Substitutions in a minibinder against a peptidase M23 domain-containing protein

The target was a peptidase M23 domain-containing protein from Actinomycetes: MPLTLLLSILLALPVPHFGWPVDSARVVRRFDPPPQRWLPGHRGVDLSAPPGAVVRAAGAGTVVFVGTVAGNGVVSVSHAGGLRTTYQPVLARVTRGDHVAAGDELGLLAAGHPGCPTPACLHWGLRRGDVYLDPLALLGLGRVRLLPVERRGQR

The starting design was a 65-residue minibinder: MSEKYEKELEEIAEQATSQEELEELADAYIDLKGGDVIMTKEEYEDDLNRYEFDENGKAVEREDR

Folding the sequences together gives this model.
């Protein structure tokens, strides 16, 4: 093989790319993690989209879970850097072990996500290990820290 | 909440192949239910510790439970 081909492969590998998991997404509920793991919170974001919209892998990876929770289809994808994304409610079109590129179809968005102000919302989660993270950060849209780390607590 | 959540946890455990997956699915259930499911720390930990995984990645209920 020519050295040029090997060099091209090496240059492409270190830059992960993430995109929106649904077309024309509108954020209707933001990331709001619980103060303790056993408490309620919002461990991802909710994106409104039409029922039946194509749900796509936000980044390249391997499908590591396809199943149901409370009757809702759930898909999880493992990515480089120990990152894992989760998509629900989805009528899955993939199986565990499938390799996907960013933008590849995972399935179709199901209606009826509780608390959704529109007929369908995708709950999109991001995790590294046991730590939940704001998935909008993958897109460069996460919250920016506006205050010093060490605040004097005058509220 | 105990009987309904217990049945859902069993269905989640049948699908999980590791403790990490079991935790993720349980957390997904809590998020899905919002404020309708509220647990204590002890209940959460007891539910997640109910299962162990065999060499094939299948969840089995702990005998000492």
């Amino acid at each position: 093989m020519p050295l040029t081909l090997l060099l091209s492969i090496l240059l492409a590998l270190p830059v992960p790319h993430f995109g929106w998991p649904v077309d024309s997404a509108r954020v209707v509920r933001r990331f709001d993690p619980p103060p303790q793991r056993w408490l309620p919170g919002h461990r991802g974001v909710d994106l409104s989209a039409p029922p039946g919209a194509v749900v796509r892998a936000a980044g390249a990876g391997t499908v590591v879970f396809v199943g149901t929770v409370a009757g809702n289809g759930v898909v999880s994808v493992s990515h480089a850097g120990g990152l894992r994304t989760t998509y629900q409610p989805v009528l899955a079109r993939v199986t565990r072990g499938d390799h996907v590129a960013a933008g590849d179809e995972l399935g179709l968005l199901a209606a009826g996500h509780p608390g959704c102000p529109t007929p369908a919302c995708l709950h999109w989660g991001l995790r590294r290990g046991d730590v939940y993270l704001d998935p909008l950060a993958l897109l460069g849209l996460g919250r920016v820290r506006l205050l010093p780390v060490e605040r004097r607590g005058q509220r | 909440m105990s009987e309904k959540y217990e049945k859902e946890l069993e269905e989640i455990a049948e699908q999980a192949t590791s403790q990490e997956e079991l935790e993720e699915l349980a957390d997904a259930y809590i998020d899905l239910k919002g404020g309708d499911v509220i647990m204590t720390k002890e209940e959460y930990e007891d539910d997640l510790n109910r299962y162990e995984f065999d060499e094939n990645g299948k969840a089995v209920e702990r005998e000492d439970r």

All structures and effects on binding were computed, not measured.

The first mutant, E24D in the binder's second helix, was predicted to be harmless. Glutamate had formed a salt bridge with target R84 and a hydrogen bond to target T86. The shorter aspartate lost T86 but paired with the target's R84 and R127, perhaps an even exchange. The starting design remained the current lead.

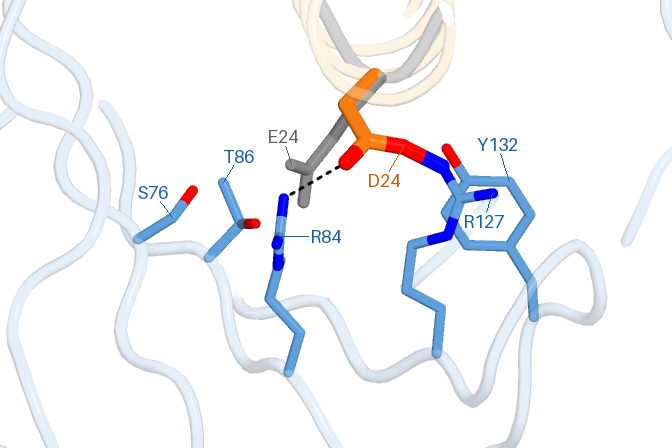
Binder E24D beside target R84, T86 and R127, with the old side chain gray, the new one orange and target residues blue. Only one of the repeated predictions is pictured each time, with dashes for its possible hydrogen bonds; the text goes by what most predictions agree on, which may be fewer bonds.

E21T with G34F left predicted binding about where it was, and neither was kept. In the second helix, threonine traded a salt bridge with target R96 for packing on target F65 and a hydrogen bond to target R84. The loop phenylalanine reached the target's R29 and G115, but these new contacts brought no net gain.

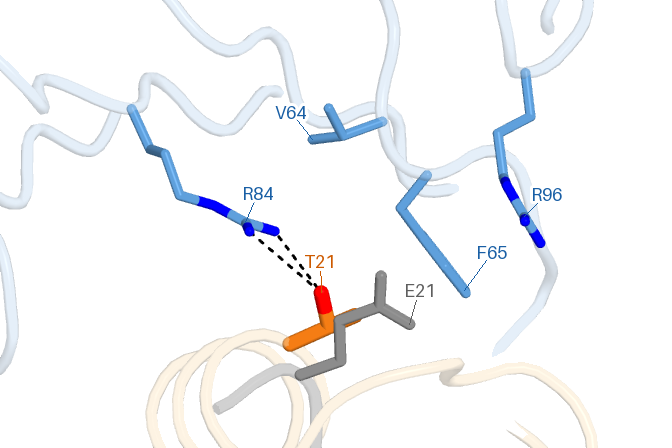
Binder E21T with target F65, R84 and R96.

K41I and Y44Q, in the third helix, made a far poorer predicted binder. Both original side chains had rested against target W38, and the tyrosine also met target R37. The mutant could not be placed reliably, so disrupted packing around the tryptophan was only a plausible explanation.

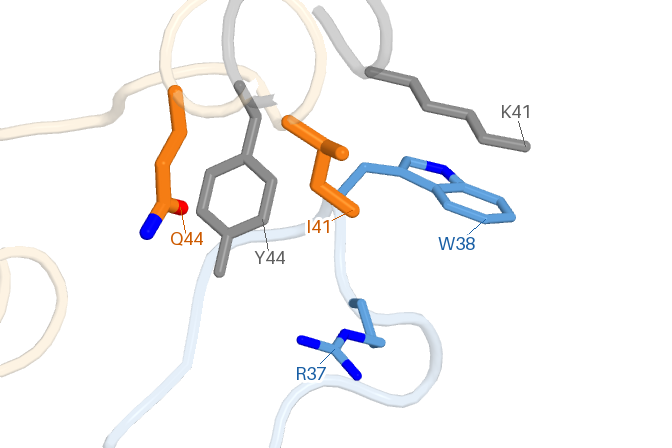
Binder K41I and Y44Q near target R37 and W38.

The pairing of D27H with T40I was predicted to weaken binding. Binder D27, in the second helix, had made a salt bridge with target R37 and a hydrogen bond to target Y132, while binder loop residue T40 only grazed target W38. No dependable model of the complex emerged, and the two effects could not be separated.

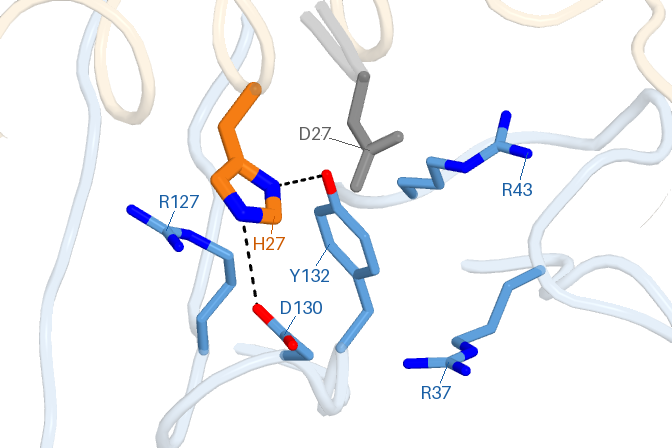
Binder D27H among target R37, R43 and Y132.

A mutant carrying E23W and D27Q was less likely to bind, by the model. It removed two second-helix carboxylates that had paired with target R37, the one at position 23 also with target R127. Lost charge or added bulk could have been responsible, but the binding geometry was too uncertain to say.

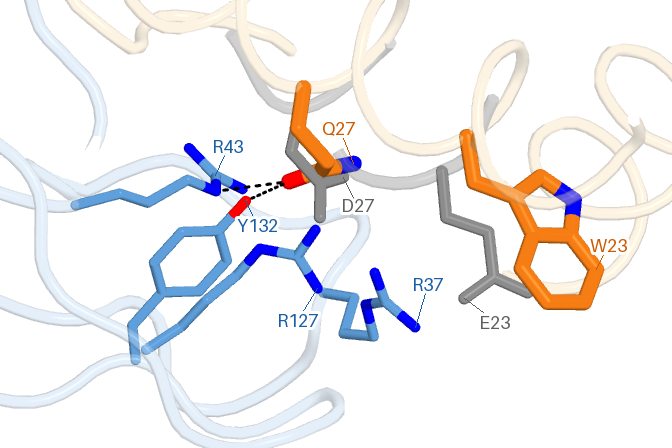
Binder E23W and D27Q with target R37, R43, R127 and Y132.

A28E with M39Y was predicted to be neutral and was not carried forward. The second-helix alanine had scarcely reached the target's V69 and Q88, whereas glutamate hydrogen-bonded to Q88, with no evident benefit. The loop tyrosine, like the methionine before it, only brushed target W38 and L39.

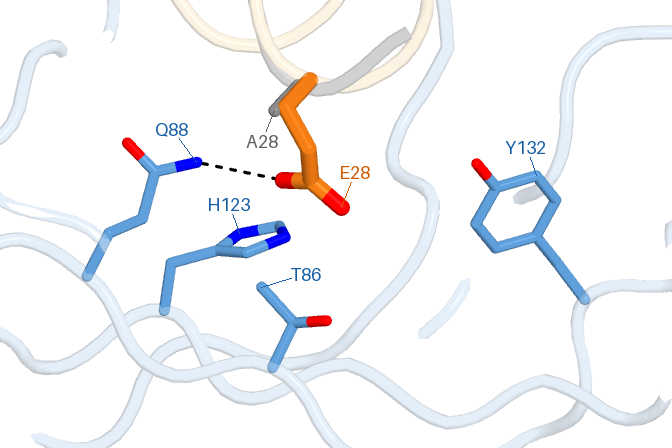
Binder A28E near target T86, Q88 and H123.

E20D and D27L, both in the second helix, were together predicted to strengthen binding, and this mutant became the current lead. Binder position 20 went from marginal contact to a salt bridge with target R127. Leucine gave up the polar bonds of binder D27 and packed against the target's R37, R43 and Y132. Arginine stems and a tyrosine ring offer considerable nonpolar surface, which may explain how leucine could suit such a charged neighbourhood.

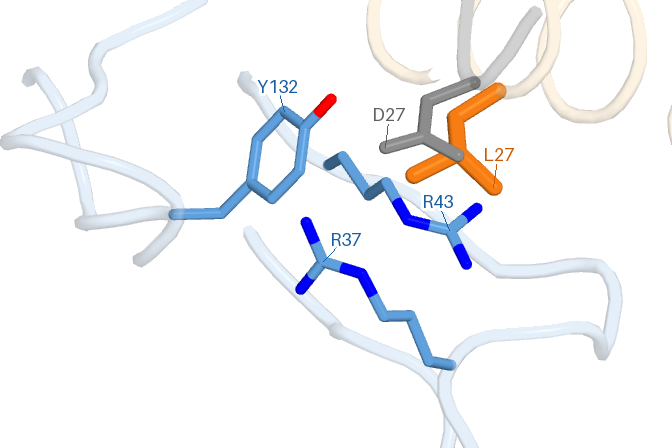
Binder D27L among target R37, R43 and Y132.

Q15V with Y29W was predicted to be very harmful. In the first helix, valine still touched target F65 but lost glutamine's contact with target G67 and its hydrogen bond to the backbone of target T68. In the second, tryptophan hardly engaged the target's V69 and A70, where tyrosine had packed. Binder E8 also let go of A70, suggesting a looser grip along this whole stretch.

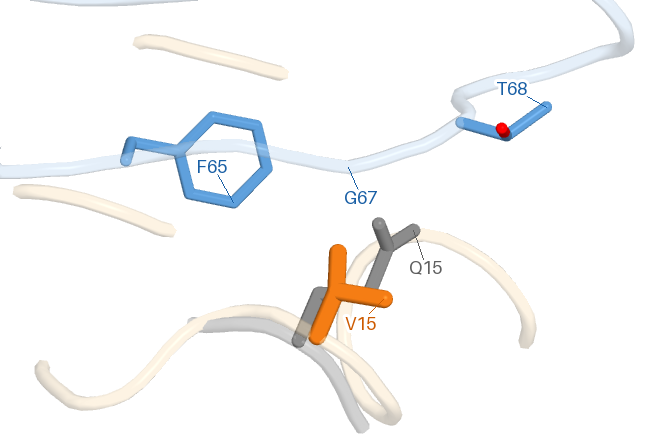
Binder Q15V beside target F65, G67 and T68.

E24L gave a poorer predicted binder. Leucine preserved the packing against target R84 and R127, but not the salt bridges to them or the hydrogen bond to target T86. Since aspartate had been tolerated here, the negative charge seemed to be what mattered.

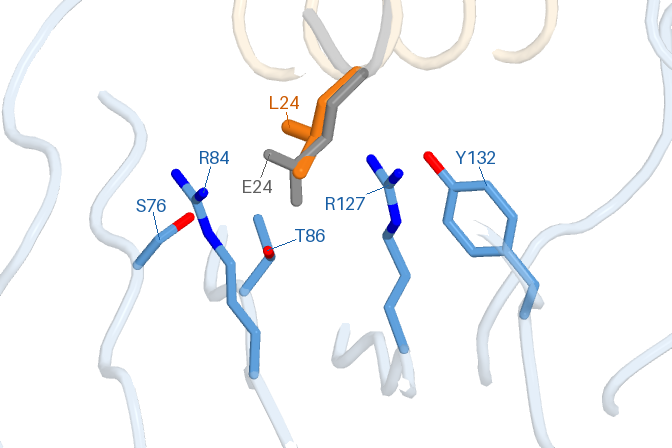
Binder E24L with target R84, T86 and R127.

E61L was predicted to be helpful and joined the current lead. This position lay in the binder's second strand, and neither glutamate nor leucine made lasting contact with the target, so the interface did not explain the gain.

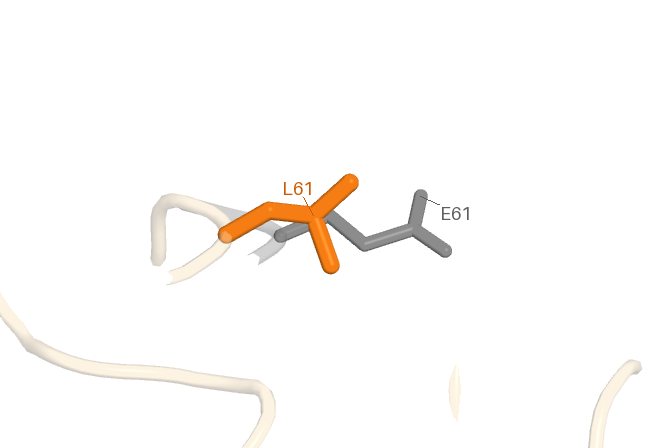
Binder E61L, with no target residue close enough to draw.

Combining I12A with the reversion L27D made the design much less likely to bind, by the model. Aspartate formed salt bridges with target R37 and R43 and a hydrogen bond to target Y132, but lost leucine's packing on R37. Binder position 12, in the first helix, barely met the target before or after, although shortening it might have disturbed the binder's own packing. Either substitution could have contributed.

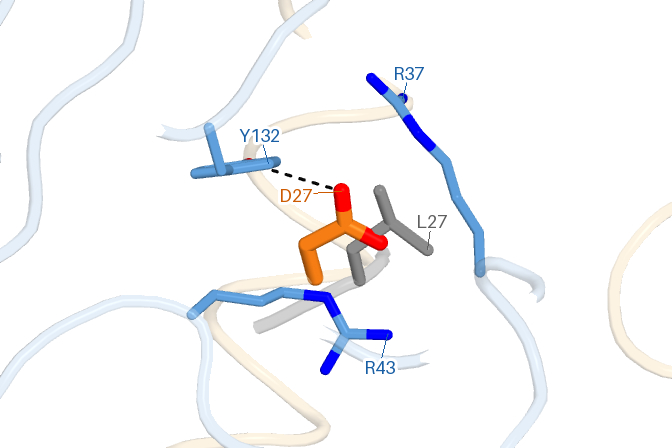
Binder L27D with target R37, R43 and Y132.

E23K was predicted to weaken binding severely. The glutamate had lain against target R37 and formed a salt bridge with it; with lysine, no trustworthy bound arrangement was found. Repulsion between the new positive charge and that arginine was a reasonable inference.

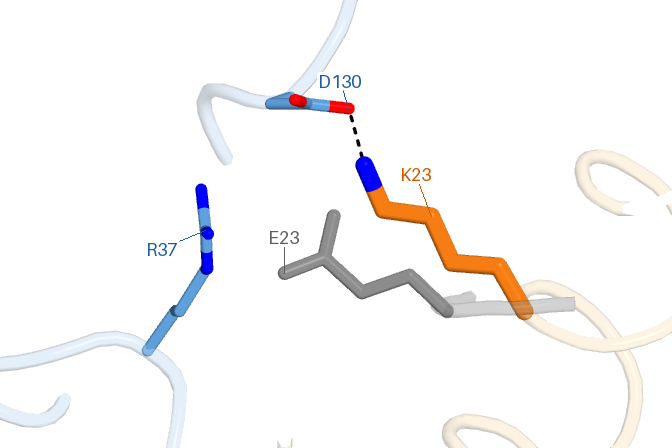
Binder E23K near target R37 and D130.

The loop substitution M39Q made little difference to predicted binding, and the current lead stood. Glutamine hydrogen-bonded to the backbone of target W38, which methionine had only skimmed. Meanwhile binder D31 lost its hydrogen bond to the backbone of target R43, possibly cancelling any benefit.

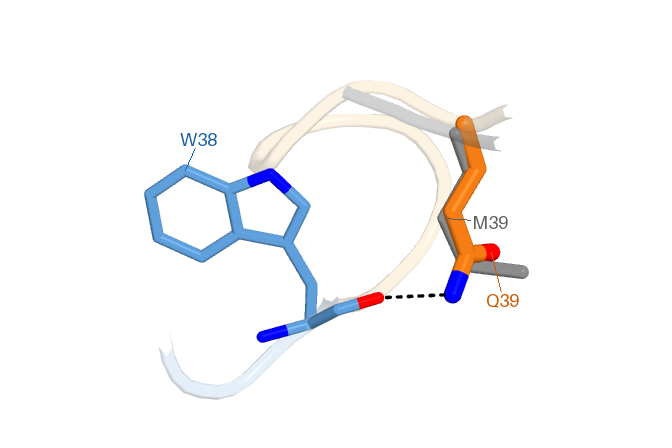
Binder M39Q beside target W38.

A28M with D36E produced a better predicted binder, which became the current lead. Where alanine had made only glancing contact, methionine extended to pack on the target's V69, V74 and Q88. Binder loop position 36 had no persistent target contact in either form. Filling a partly hydrophobic space was the likelier explanation, although A28M was not tested alone.

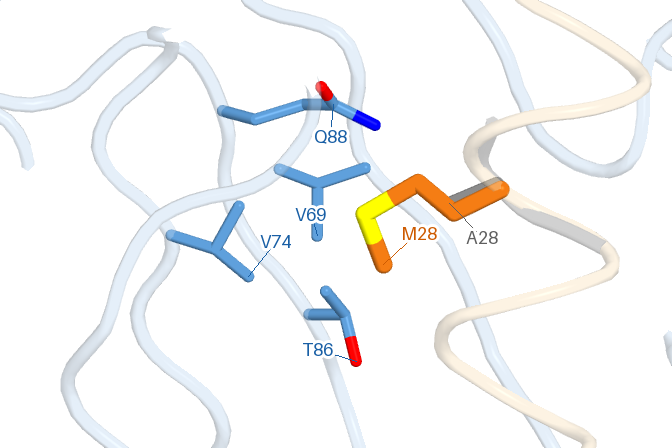
Binder A28M among target V69, V74 and Q88.

M28V and I30M, both in the second helix, were predicted to be strongly harmful together. The short, branched valine retained target V69 but no longer reached target V74 or Q88. Methionine at position 30 lay on target W38, whereas isoleucine had lain on target P40. Binder E21, L25 and L27 also lost packing contacts, as though the helix sat less snugly.

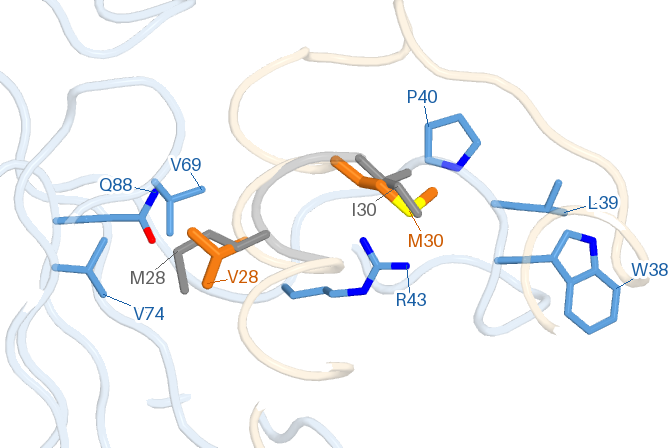
Binder M28V and I30M with target W38, P40, V69, V74 and Q88.

With I30T, the design was less likely to bind, by the model. Threonine still packed on target P40, so the contacts offered no clear cause. A smaller, more polar side chain may simply have been a poorer partner for the proline ring.

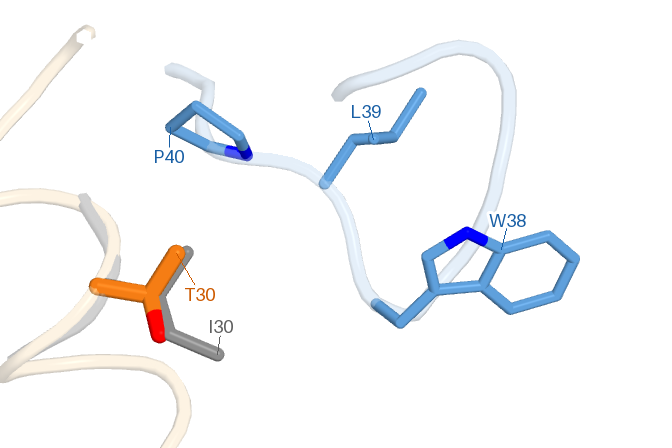
Binder I30T near target W38, L39 and P40.

L27D on its own was predicted to weaken binding. Aspartate gained a salt bridge with target R43 and a hydrogen bond to target Y132, while losing contact with target R37. This isolated the preference for leucine: presumably its packing was worth more than polar bonds that required stripping water from a carboxylate.

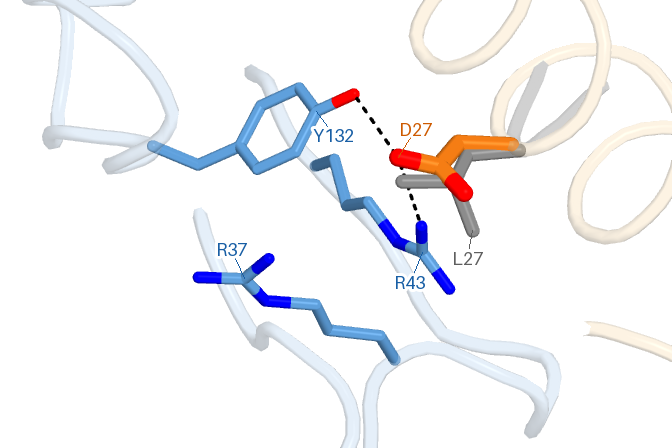
Binder L27D beside target R37, R43 and Y132.

E23S was predicted to be harmless, though it was not adopted. Serine hardly reached target R37, giving up glutamate's packing and salt bridge there. That bridge therefore looked dispensable, and the penalty for lysine more likely came from what lysine introduced.

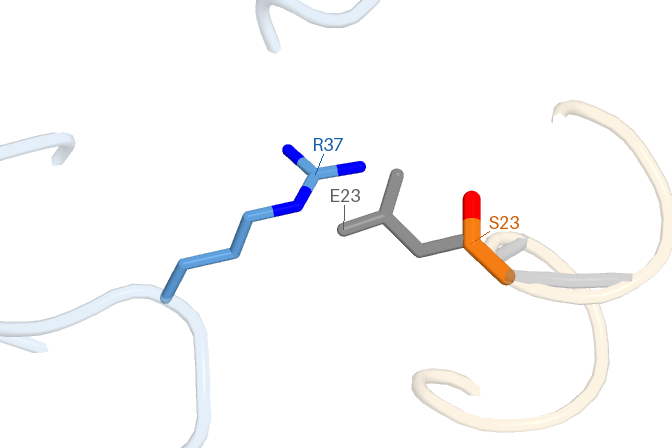
Binder E23S beside target R37.

E23Y made a much poorer predicted binder. Tyrosine lost the interactions with target R37 and found no stable partner, and binder Y29 lost its packing on target V69. Given the tolerance for serine, poorly accommodated bulk was a likelier cause than the missing salt bridge.

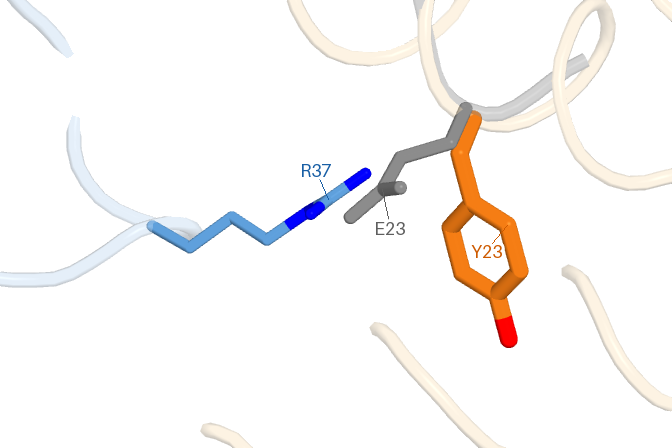
Binder E23Y beside target R37.

The best design overall carried E20D, D27L, A28M, D36E and E61L. It was a far better predicted binder than the starting design, with a confidently modelled interface.

Its sequence was: MSEKYEKELEEIAEQATSQDELEELALMYIDLKGGEVIMTKEEYEDDLNRYEFDENGKAVLREDR

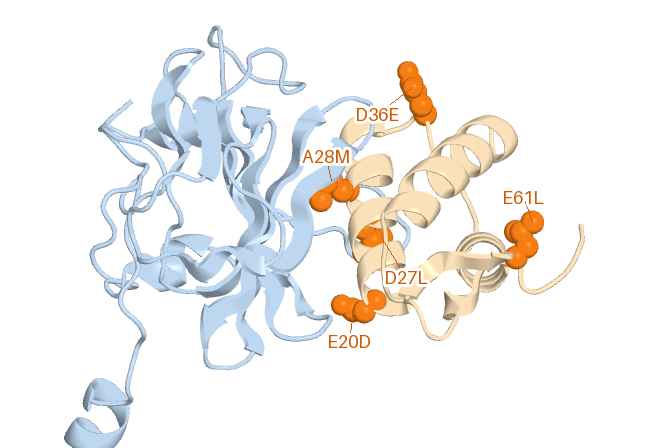
The final complex, with the target pale blue, the binder pale orange and side chains that differ from the start as orange spheres.

The predictions favored an interface carried by the binder's second helix, with a largely nonpolar face. Leucine was preferred over aspartate at position 27, against target R37, R43 and Y132, and isoleucine over threonine at 30, against target P40. A long, flexible methionine at 28 appeared to suit target V69, V74 and Q88, though that evidence came from paired substitutions. Binder L25, Y29 and L32 extended the packing across target F65, V69, A70 and P114. Beside this face, position 24 favored an acid facing target R84 and R127, and binder D31, never varied, paired with target R43.

On the flanks, the predictions favored keeping binder Q15 against the backbone of target T68, and binder K41 and Y44 against target W38, although these too were changed only in pairs. Position 23 accepted glutamate or a small serine, while lysine and tyrosine were choices to avoid there. A nearby target arginine was not enough reason to choose an acid: the model preferred one at binder position 24, could do without one at 23, and did better with leucine at 27.